User: The target is a carboxypeptidase regulatory-like domain-containing protein from Pirellulaceae.

Target sequence: MNTTKPYGYLWLGIVLLGLAPMLGCDKSVATHPVSGKVVLANGSPANGGIVKFRTTSEEGEMVKASGKIQSDGSFQLSTFEDGDGALEGDHEVILFSPASGDGNVSVAPNFASKYRNYETSGLKFAIAPGENDIVIQLEAR

Starting antibody Fv, numbered sequentially along each chain: VH: QVQLVQSGAEVKKPGASVKVSCKAFGYNIKKYYMHWVRQAPGQGLEWVGWITNYRNRANYAQKFQGRVTMTRDTSISTAYMELSRLRSDDTAVYYCARDSDPSDGFAIWGQGTMVTVSS VL: DIQMTQSPSSVSASVGDRVTIACRASESVDYYLNWYQQRPGKAPQLLIYATDNLESGVPSRFSGSGSGTDFTLTINSLQPEDFATYYCQQDDHRPYTFGGGTKLEIK

Modelled complex:
């Protein structure tokens, strides 16, 4: 977290002032805050686990973000630094269930196995500039 | 088949630099992050840093900050680690290691490059 | 930096035995804990990621458990190819740090 290169302290708040494009813009630091909540099929919040997001940049580069799912189902994403969010763009999303302590059975939540792989998950969310608040509603079956 | 092939062993004097290459085969280097891990003779593993796929963004362990540079050339599927101002305690095998997807563990490792720093 | 402490530093066991290896983090790493196997003269190989997920191709006799600061690797019914050094590694916070290793030797 102390080794991630640089925030653009250049005038990022100047969008309200009509400055576009930003002079000397560094696209490599363009992450945007992402918080959200994972909600089980029955409507209850997930109370643990890991959420992972991935996107492909315009240059074909894959970039990953992840977050811990808290006891109230909430999460925040980190890509390059803790809490920095995710890149703008369309993300595929997967979930890992919490460990059960002896590796056999998760107490809860026990996410459906399709959510463990990007190819089967079906979860997709767009991240926009600015603050993002995402609700991940899981399906039964 | 997925494989990482590293450059050959190097012998250097203190104060010199070394640049280790890691060529990727069987996958698109843009799709995975590259980590570098070293192991001094008879010792455990130590993370040196990583280079991401995005804008060559890199992150280094603090003890190497200012002495290490990680780069890549996607046109030849090759990652590099350069370590400068070498000291005798930099003597180690240096591994490149690719992260996994969907896991973040280091699933694919190069064969290692021995770097010996002696006067 | 998160310190990772493994115990024991070495263990002698026979084929067929059950072996457990402990790993402790100096602060919580939640589930971000990986296990690697390293045979002499070879690069490490990933066994387990995110505490208890087996990497593709890893035999089911390997299992992981734990959360927060305390983690365990278990090898059931030890096989001859399992005699190696095992490392835990956290990937919650950079720098990613490894345990000191546990050498598993044939009795």
């Amino acid at each position: 977290m102390n080794t991630t290169k640089p925030y653009g302290y250049l005038w990022l708040g100047i969008v309200l002032l009509g400055l576009a494009p930003m002079l000397g813009c560094d696209k490599s630091v363009a992450t945007h805050p992402v918080s959200g909540k994972v909600v089980l099929a029955n409507g209850s919040p997930a109370n643990g686990g890991i959420v992972k997001f991935r996107t492909t940049s315009e240059e074909g580069e894959m970039v990953k973000a992840s977050g811990k799912i808290q006891s109230d189902g909430s999460f925040q994403l980190s890509t390059f630094e803790d809490g920095d969010g995710a890149l703008e763009g369309d993300h595929e999303v997967i979930l890992f269930s919490p460990a059960s302590g002896d590796g056999n059975v998760s107490v809860a939540p026990n996410f459906a196995s399709k959510y463990r792989n990007y190819e089967t998950s079906g979860l997709k969310f767009a991240i926009a500039p600015g603050e993002n608040d995402i609700v991940i509603q899981l399906e039964a079956r | 088949q997925v494989q990482l092939v590293q450059s050959g062993a190097e012998v250097k004097k203190p104060g010199a630099s070394v640049k280790v290459s890691c060529k990727a085969f069987g996958y698109n280097i843009k799709k995975y992050y590259m980590h570098w891990v070293r192991q001094a003779p008879g010792q455990g593993l130590e993370w040196v840093g990583w280079i991401t796929n995005y804008r060559n963004r890199a992150n280094y362990a603090q003890k190497f900050q200012g002495r290490v540079t990680m780069t890549r050339d996607t046109s030849i599927s090759t990652a590099y680690m350069e370590l400068s101002r070498l000291r005798s305690d930099d003597t180690a095998v240096y591994y490149c290691a690719r992260d996994s997807d969907p896991s973040d563990g280091f699933a694919i490792w190069g064969q290692g490059t021995m770097v010996t720093v002696s006067s | 930096d998160i310190q990772m402490t493994q115990s024991p530093s070495s263990v002698s066991a026979s084929v067929g035995d059950r072996v457990t290896i402990a790993c402790r983090a100096s602060e919580s790493v939640d589930y971000y804990l990986n296990w690697y196997q390293q045979r002499p003269g070879k690069a490490p190989q990933l066994l387990i990621y995110a505490t208890d997920n087996l990497e593709s191709g890893v035999p089911s006799r390997f299992s992981g458990s734990g959360s927060g600061t305390d983690f365990t690797l278990t090898i059931n019914s030890l096989q001859p190819e399992d005699f190696a050094t095992y490392y835990c590694q956290q990937d919650d916070h950079r720098p990613y740090t490894f345990g000191g290793g546990t050498k598993l030797e044939i009795k």

Expert: All structures and binding outcomes here are computer predictions, not measurements.

User: VL Asp52 rests against target Ala99. What happens with VL Asp52 to Ser?

Expert: The modelled interaction stays about the same, so the swap is not kept. Serine hydrogen-bonds to the backbone of target Pro98, but the pose shifts, and VH Lys31 and VL Tyr31 lose contacts with target Gly60 and Ala99, respectively. The gain and losses may cancel.

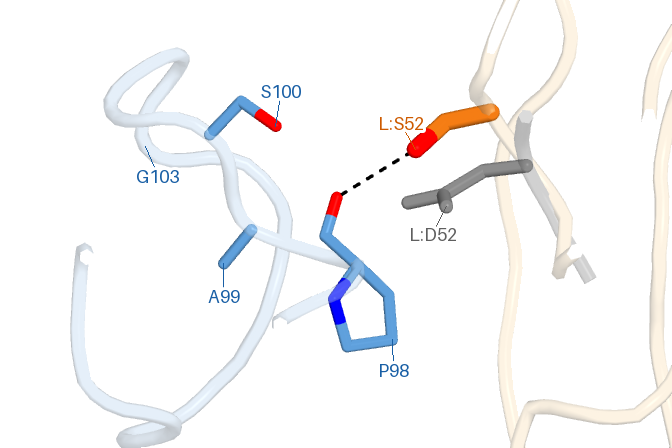
VL Asp52 to Ser near target Pro98 and Ala99, with the old side chain gray, the new one orange and target residues blue. Each close-up shows one of several predicted models, with close polar atoms joined by dashes; the text counts only contacts that most of the models share.

User: What about VH Asp99 to Gln? This CDR-H3 aspartate forms a salt bridge with target Lys64.

Expert: The modelled interaction gets far weaker, and no reliable pose emerges. Glutamine is longer and neutral, which suggests that the lysine needs a short, negatively charged partner here.

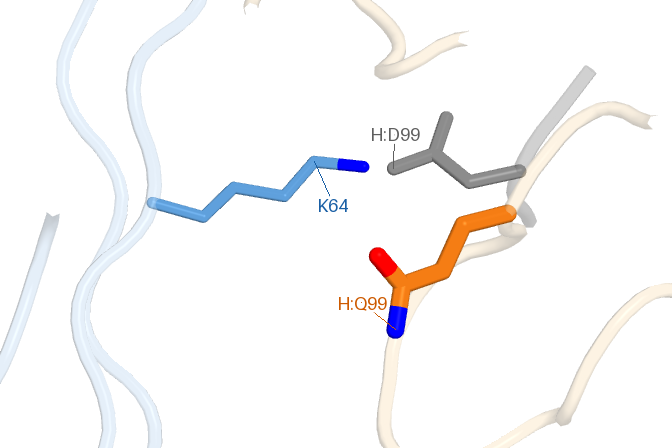
VH Asp99 to Gln beside target Lys64.

User: VH Ala58, in CDR-H2, has no consistent contact with the target. How does VH Ala58 to Ile fare?

Expert: It weakens the modelled interaction. Isoleucine finds no lasting contact either, while VH Lys31 and Tyr33 lose their hydrogen bonds to the backbone of target Gly60 and Lys64. The added bulk may disturb the neighboring loops.

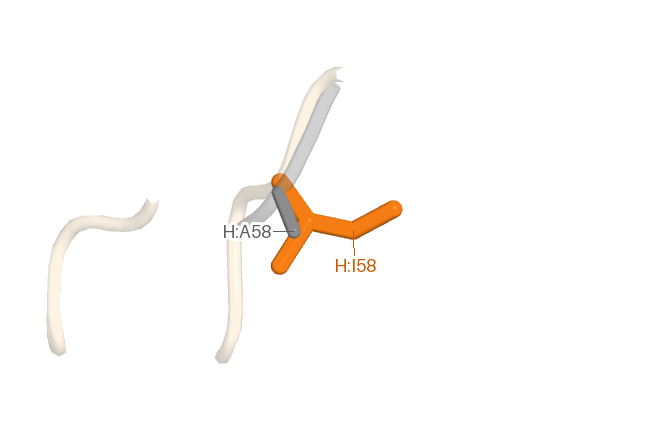
VH Ala58 to Ile, with no target residue near enough to show.

User: And VL Arg94 to Phe? The arginine hydrogen-bonds to the backbone of target Phe80.

Expert: This design has a weaker modelled interaction. Phenylalanine makes no stable contact with the target, and since its ring cannot donate that hydrogen bond, the lost bond is a likely cause.

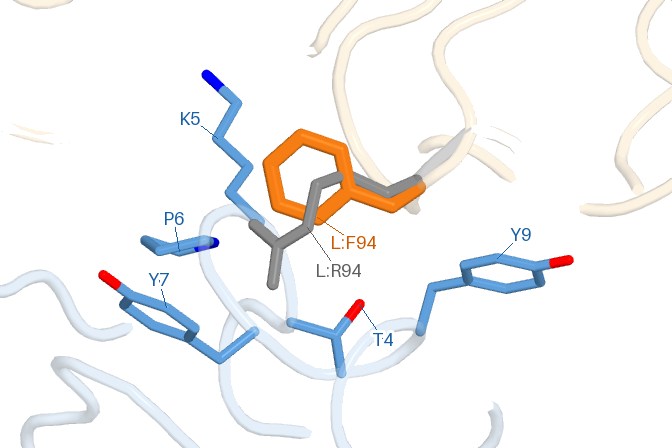
VL Arg94 to Phe near target Lys5, Pro6 and Tyr7, with the old binder overlaid on the new pose.

User: The backbone of VH Ser100 hydrogen-bonds to target Lys64. What does VH Ser100 to Thr do?

Expert: The modelled interaction becomes much weaker. Threonine only grazes Lys64, which trades its salt bridge with VH Asp104 for one with VH Asp101. VH Lys30 and Tyr54 also lose their packing against target Glu61 and Ser57. The branched side chain probably alters how CDR-H3 sits around the lysine.

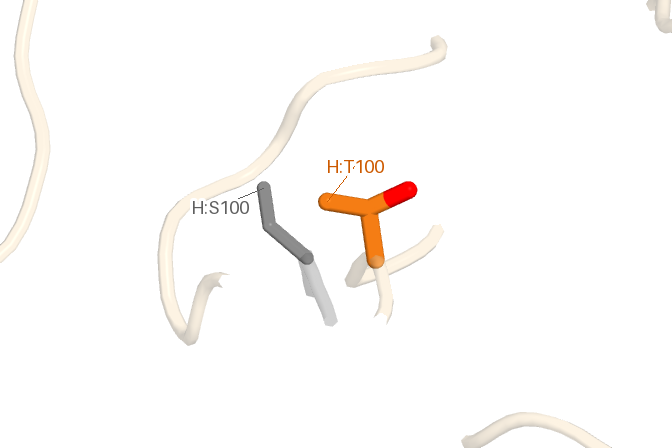
VH Ser100 to Thr, with no target residue close enough to draw.

User: Suppose VH Asp99 to Asn comes with VH Pro102 to Ser. The aspartate pairs with target Lys64. The proline lies against target Ile94, Phe96 and Tyr118, and its backbone hydrogen-bonds to target Lys52.

Expert: Together they greatly weaken the modelled interaction and leave the pose uncertain. Losing the charge at VH 99 would fit the glutamine result, but this design cannot separate the two swaps.

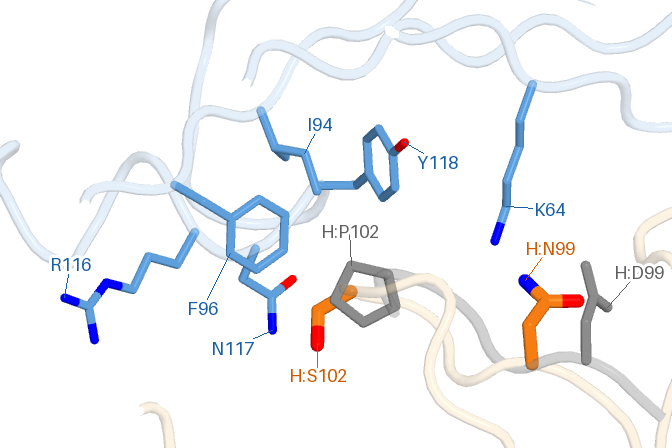
VH Asp99 to Asn and Pro102 to Ser near target Lys64, Ile94, Phe96 and Tyr118.

User: What about VH Asp104 to Gln with VL Asn53 to Glu? The aspartate forms salt bridges with target Lys52 and Lys64, and the asparagine hydrogen-bonds to target Arg116.

Expert: The result is a far weaker modelled interaction, with no dependable pose. Glutamate could in principle pair with the arginine, so removing an acid shared by two lysines seems the likelier cause, though neither swap is isolated.

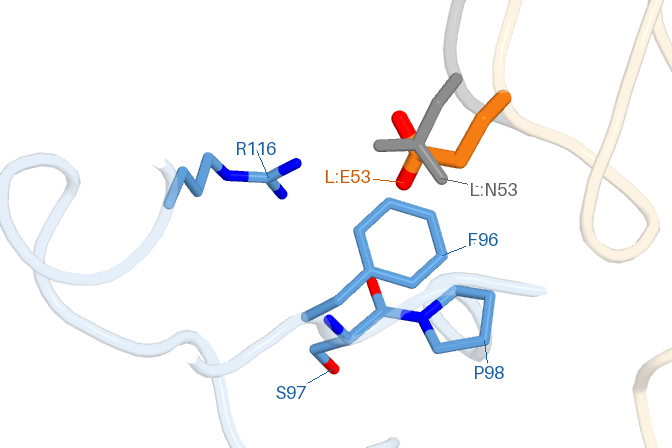
VL Asn53 to Glu near target Phe96, Pro98 and Arg116.

User: VL Tyr31 sits against target Ile50, Pro98 and Ala99. How does VL Tyr31 to Trp compare?

Expert: The modelled interaction is essentially unchanged, and tyrosine stays. The pose shifts, with tryptophan covering target Gly48, Gly49, Pro98 and Ala108. This patch appears to accommodate a larger ring without rewarding it.

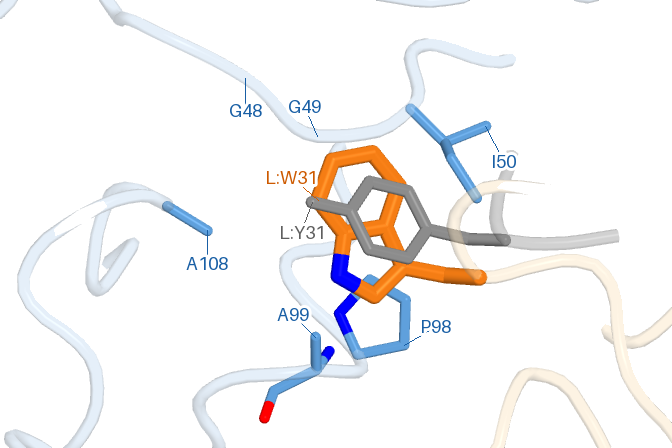
VL Tyr31 to Trp among target Gly48, Gly49, Ile50, Pro98, Ala99 and Ala108.

User: Returning to the arginine that bonds to the backbone of target Phe80, what about VL Arg94 to Ser?

Expert: The modelled interaction gets weaker, so the starting Fv remains the best design so far. Serine has no persistent target contact, VH Thr52 comes away from target Phe80, and VH Asn53 loses its hydrogen bond to target Met62. Taken with phenylalanine, this suggests that VL 94 needs both reach and a hydrogen-bond donor.

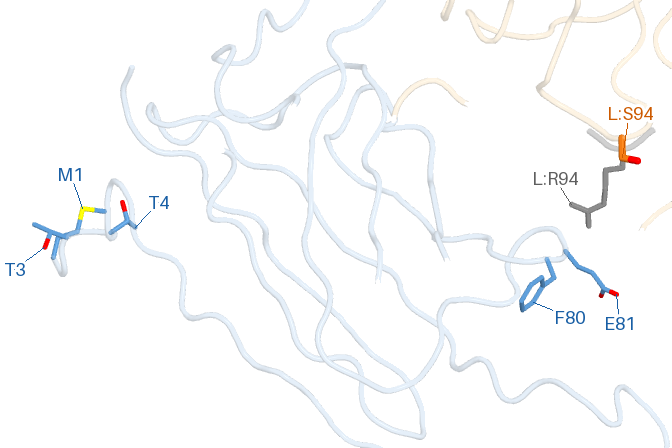
VL Arg94 to Ser near target Phe80 and Glu81.

User: Consider VH Asn53 to Ser with VL Asp30 to Ser. The asparagine touches target Glu61 and hydrogen-bonds to the backbone of target Met62. The aspartate lies against target Lys68 in a salt bridge.

Expert: The modelled interaction gets stronger, making this the best design so far, and both swaps carry forward. VH Ser53 keeps the Met62 bond but leaves Glu61, while VL Ser30 still touches Lys68 without the salt bridge. These contacts do not explain the gain, and neither swap can be credited alone.

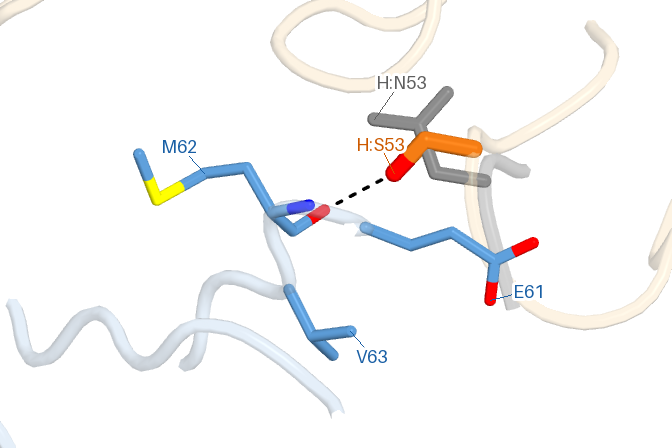
VH Asn53 to Ser beside target Glu61, Met62 and Val63.

User: On that design, what does VL Tyr32 to Trp do? The tyrosine contacts target Ile50 and Lys68.

Expert: It makes the modelled interaction weaker and is dropped. Tryptophan keeps Ile50 but leaves Lys68 for target Lys52 and Phe96, while VL Ala50 loses its own contact with Phe96. The larger ring may displace useful packing.

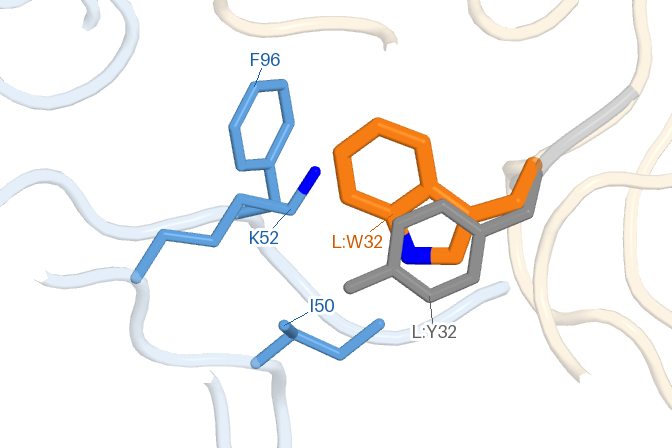
VL Tyr32 to Trp near target Ile50, Lys52 and Phe96, with the old binder overlaid on the new pose.

User: In the best design so far, VH Thr52 just brushes target Phe80. What about VH Thr52 to Ile?

Expert: The modelled interaction strengthens, and the swap is kept. Isoleucine and VH Trp50 both settle against Phe80, while VH Ser53 exchanges its bond to target Met62 for contact with target Glu61. A larger, nonpolar side chain probably suits the phenyl ring better than threonine does.

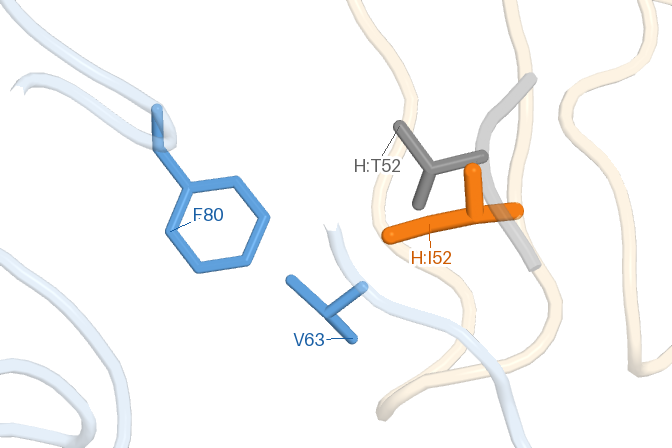
VH Thr52 to Ile beside target Val63 and Phe80.

User: How about VH Arg57 to Lys with VH Ser103 to Glu? The arginine leans on target Phe80, and the serine lightly touches target Lys52 and Lys64.

Expert: The modelled interaction weakens sharply, so neither is kept. The new lysine still meets Phe80, and glutamate only skims Lys52, forming no salt bridge. Such small contact changes do not account for the drop, and either swap could be responsible.

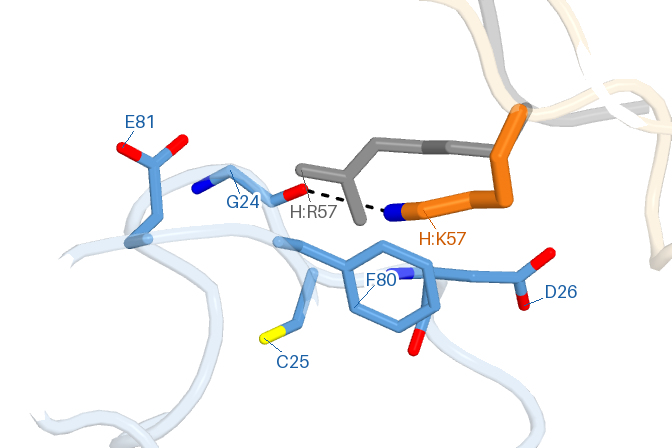
VH Arg57 to Lys near target Asp26, Phe80 and Glu81.

User: VH Pro102 now rests against target Asn117 and Tyr118. What happens with VH Pro102 to Asn?

Expert: A stronger modelled interaction makes this the best design so far. The new asparagine sits against Asn117 and hydrogen-bonds to it and to the backbone of Tyr118. VL Tyr32 gains a hydrogen bond to target Ser66, although VH Asp101 loses its salt bridge with target Arg54. The amide likely helps by making polar contacts that proline's ring cannot.

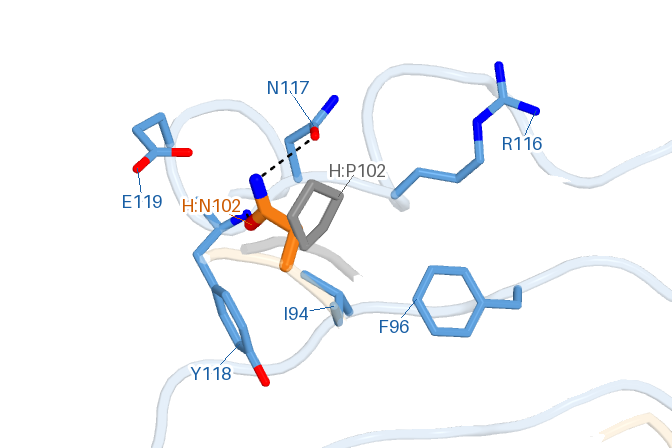
VH Pro102 to Asn near target Phe96, Asn117 and Tyr118.

User: Which design is best overall, and what does this target want from a binder?

Expert: The best combines VH Thr52 to Ile, VH Asn53 to Ser, VH Pro102 to Asn and VL Asp30 to Ser. Its modelled interaction is far stronger than the starting Fv's, and its interface is predicted with confidence.

Final design: VH: QVQLVQSGAEVKKPGASVKVSCKAFGYNIKKYYMHWVRQAPGQGLEWVGWIISYRNRANYAQKFQGRVTMTRDTSISTAYMELSRLRSDDTAVYYCARDSDNSDGFAIWGQGTMVTVSS VL: DIQMTQSPSSVSASVGDRVTIACRASESVSYYLNWYQQRPGKAPQLLIYATDNLESGVPSRFSGSGSGTDFTLTINSLQPEDFATYYCQQDDHRPYTFGGGTKLEIK

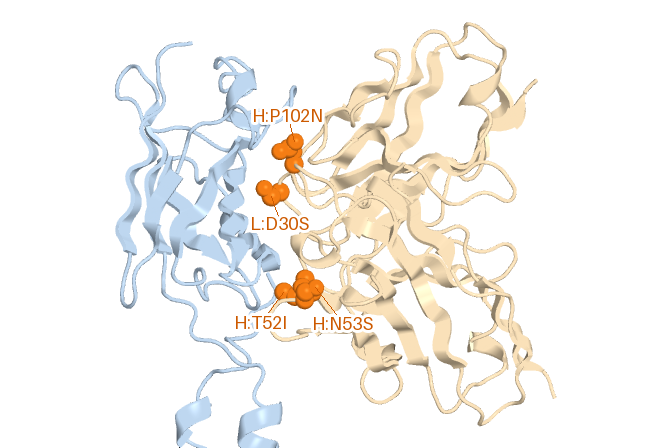
The whole final complex, with the target pale blue, the binder pale orange and the changed side chains as orange spheres.

The predictions favor aspartates at VH 99 and 104 facing target Lys64, with the latter also reaching target Lys52. The evidence is clearest for VH 99. Nearby, they favor serine at VH 100 and an amide at VH 102 for target Asn117 and Tyr118. Around target Phe80, they favor nonpolar packing from VH Ile52, alongside VH Trp50 and Tyr54, plus a long donor, VL Arg94, which also pairs with target Glu81 in the final design. Aromatic rings at VL 31 and 32 cover the patch around target Ile50, and serines at VH 53 and VL 30 are favored as a pair.

The predictions argue against neutralizing VH Asp99 and probably VH Asp104, adding branched bulk at VH 58 or 100, enlarging VL Tyr32 to tryptophan, replacing VL Arg94 with a short or nonpolar residue, or combining lysine at VH 57 with glutamate at VH 103.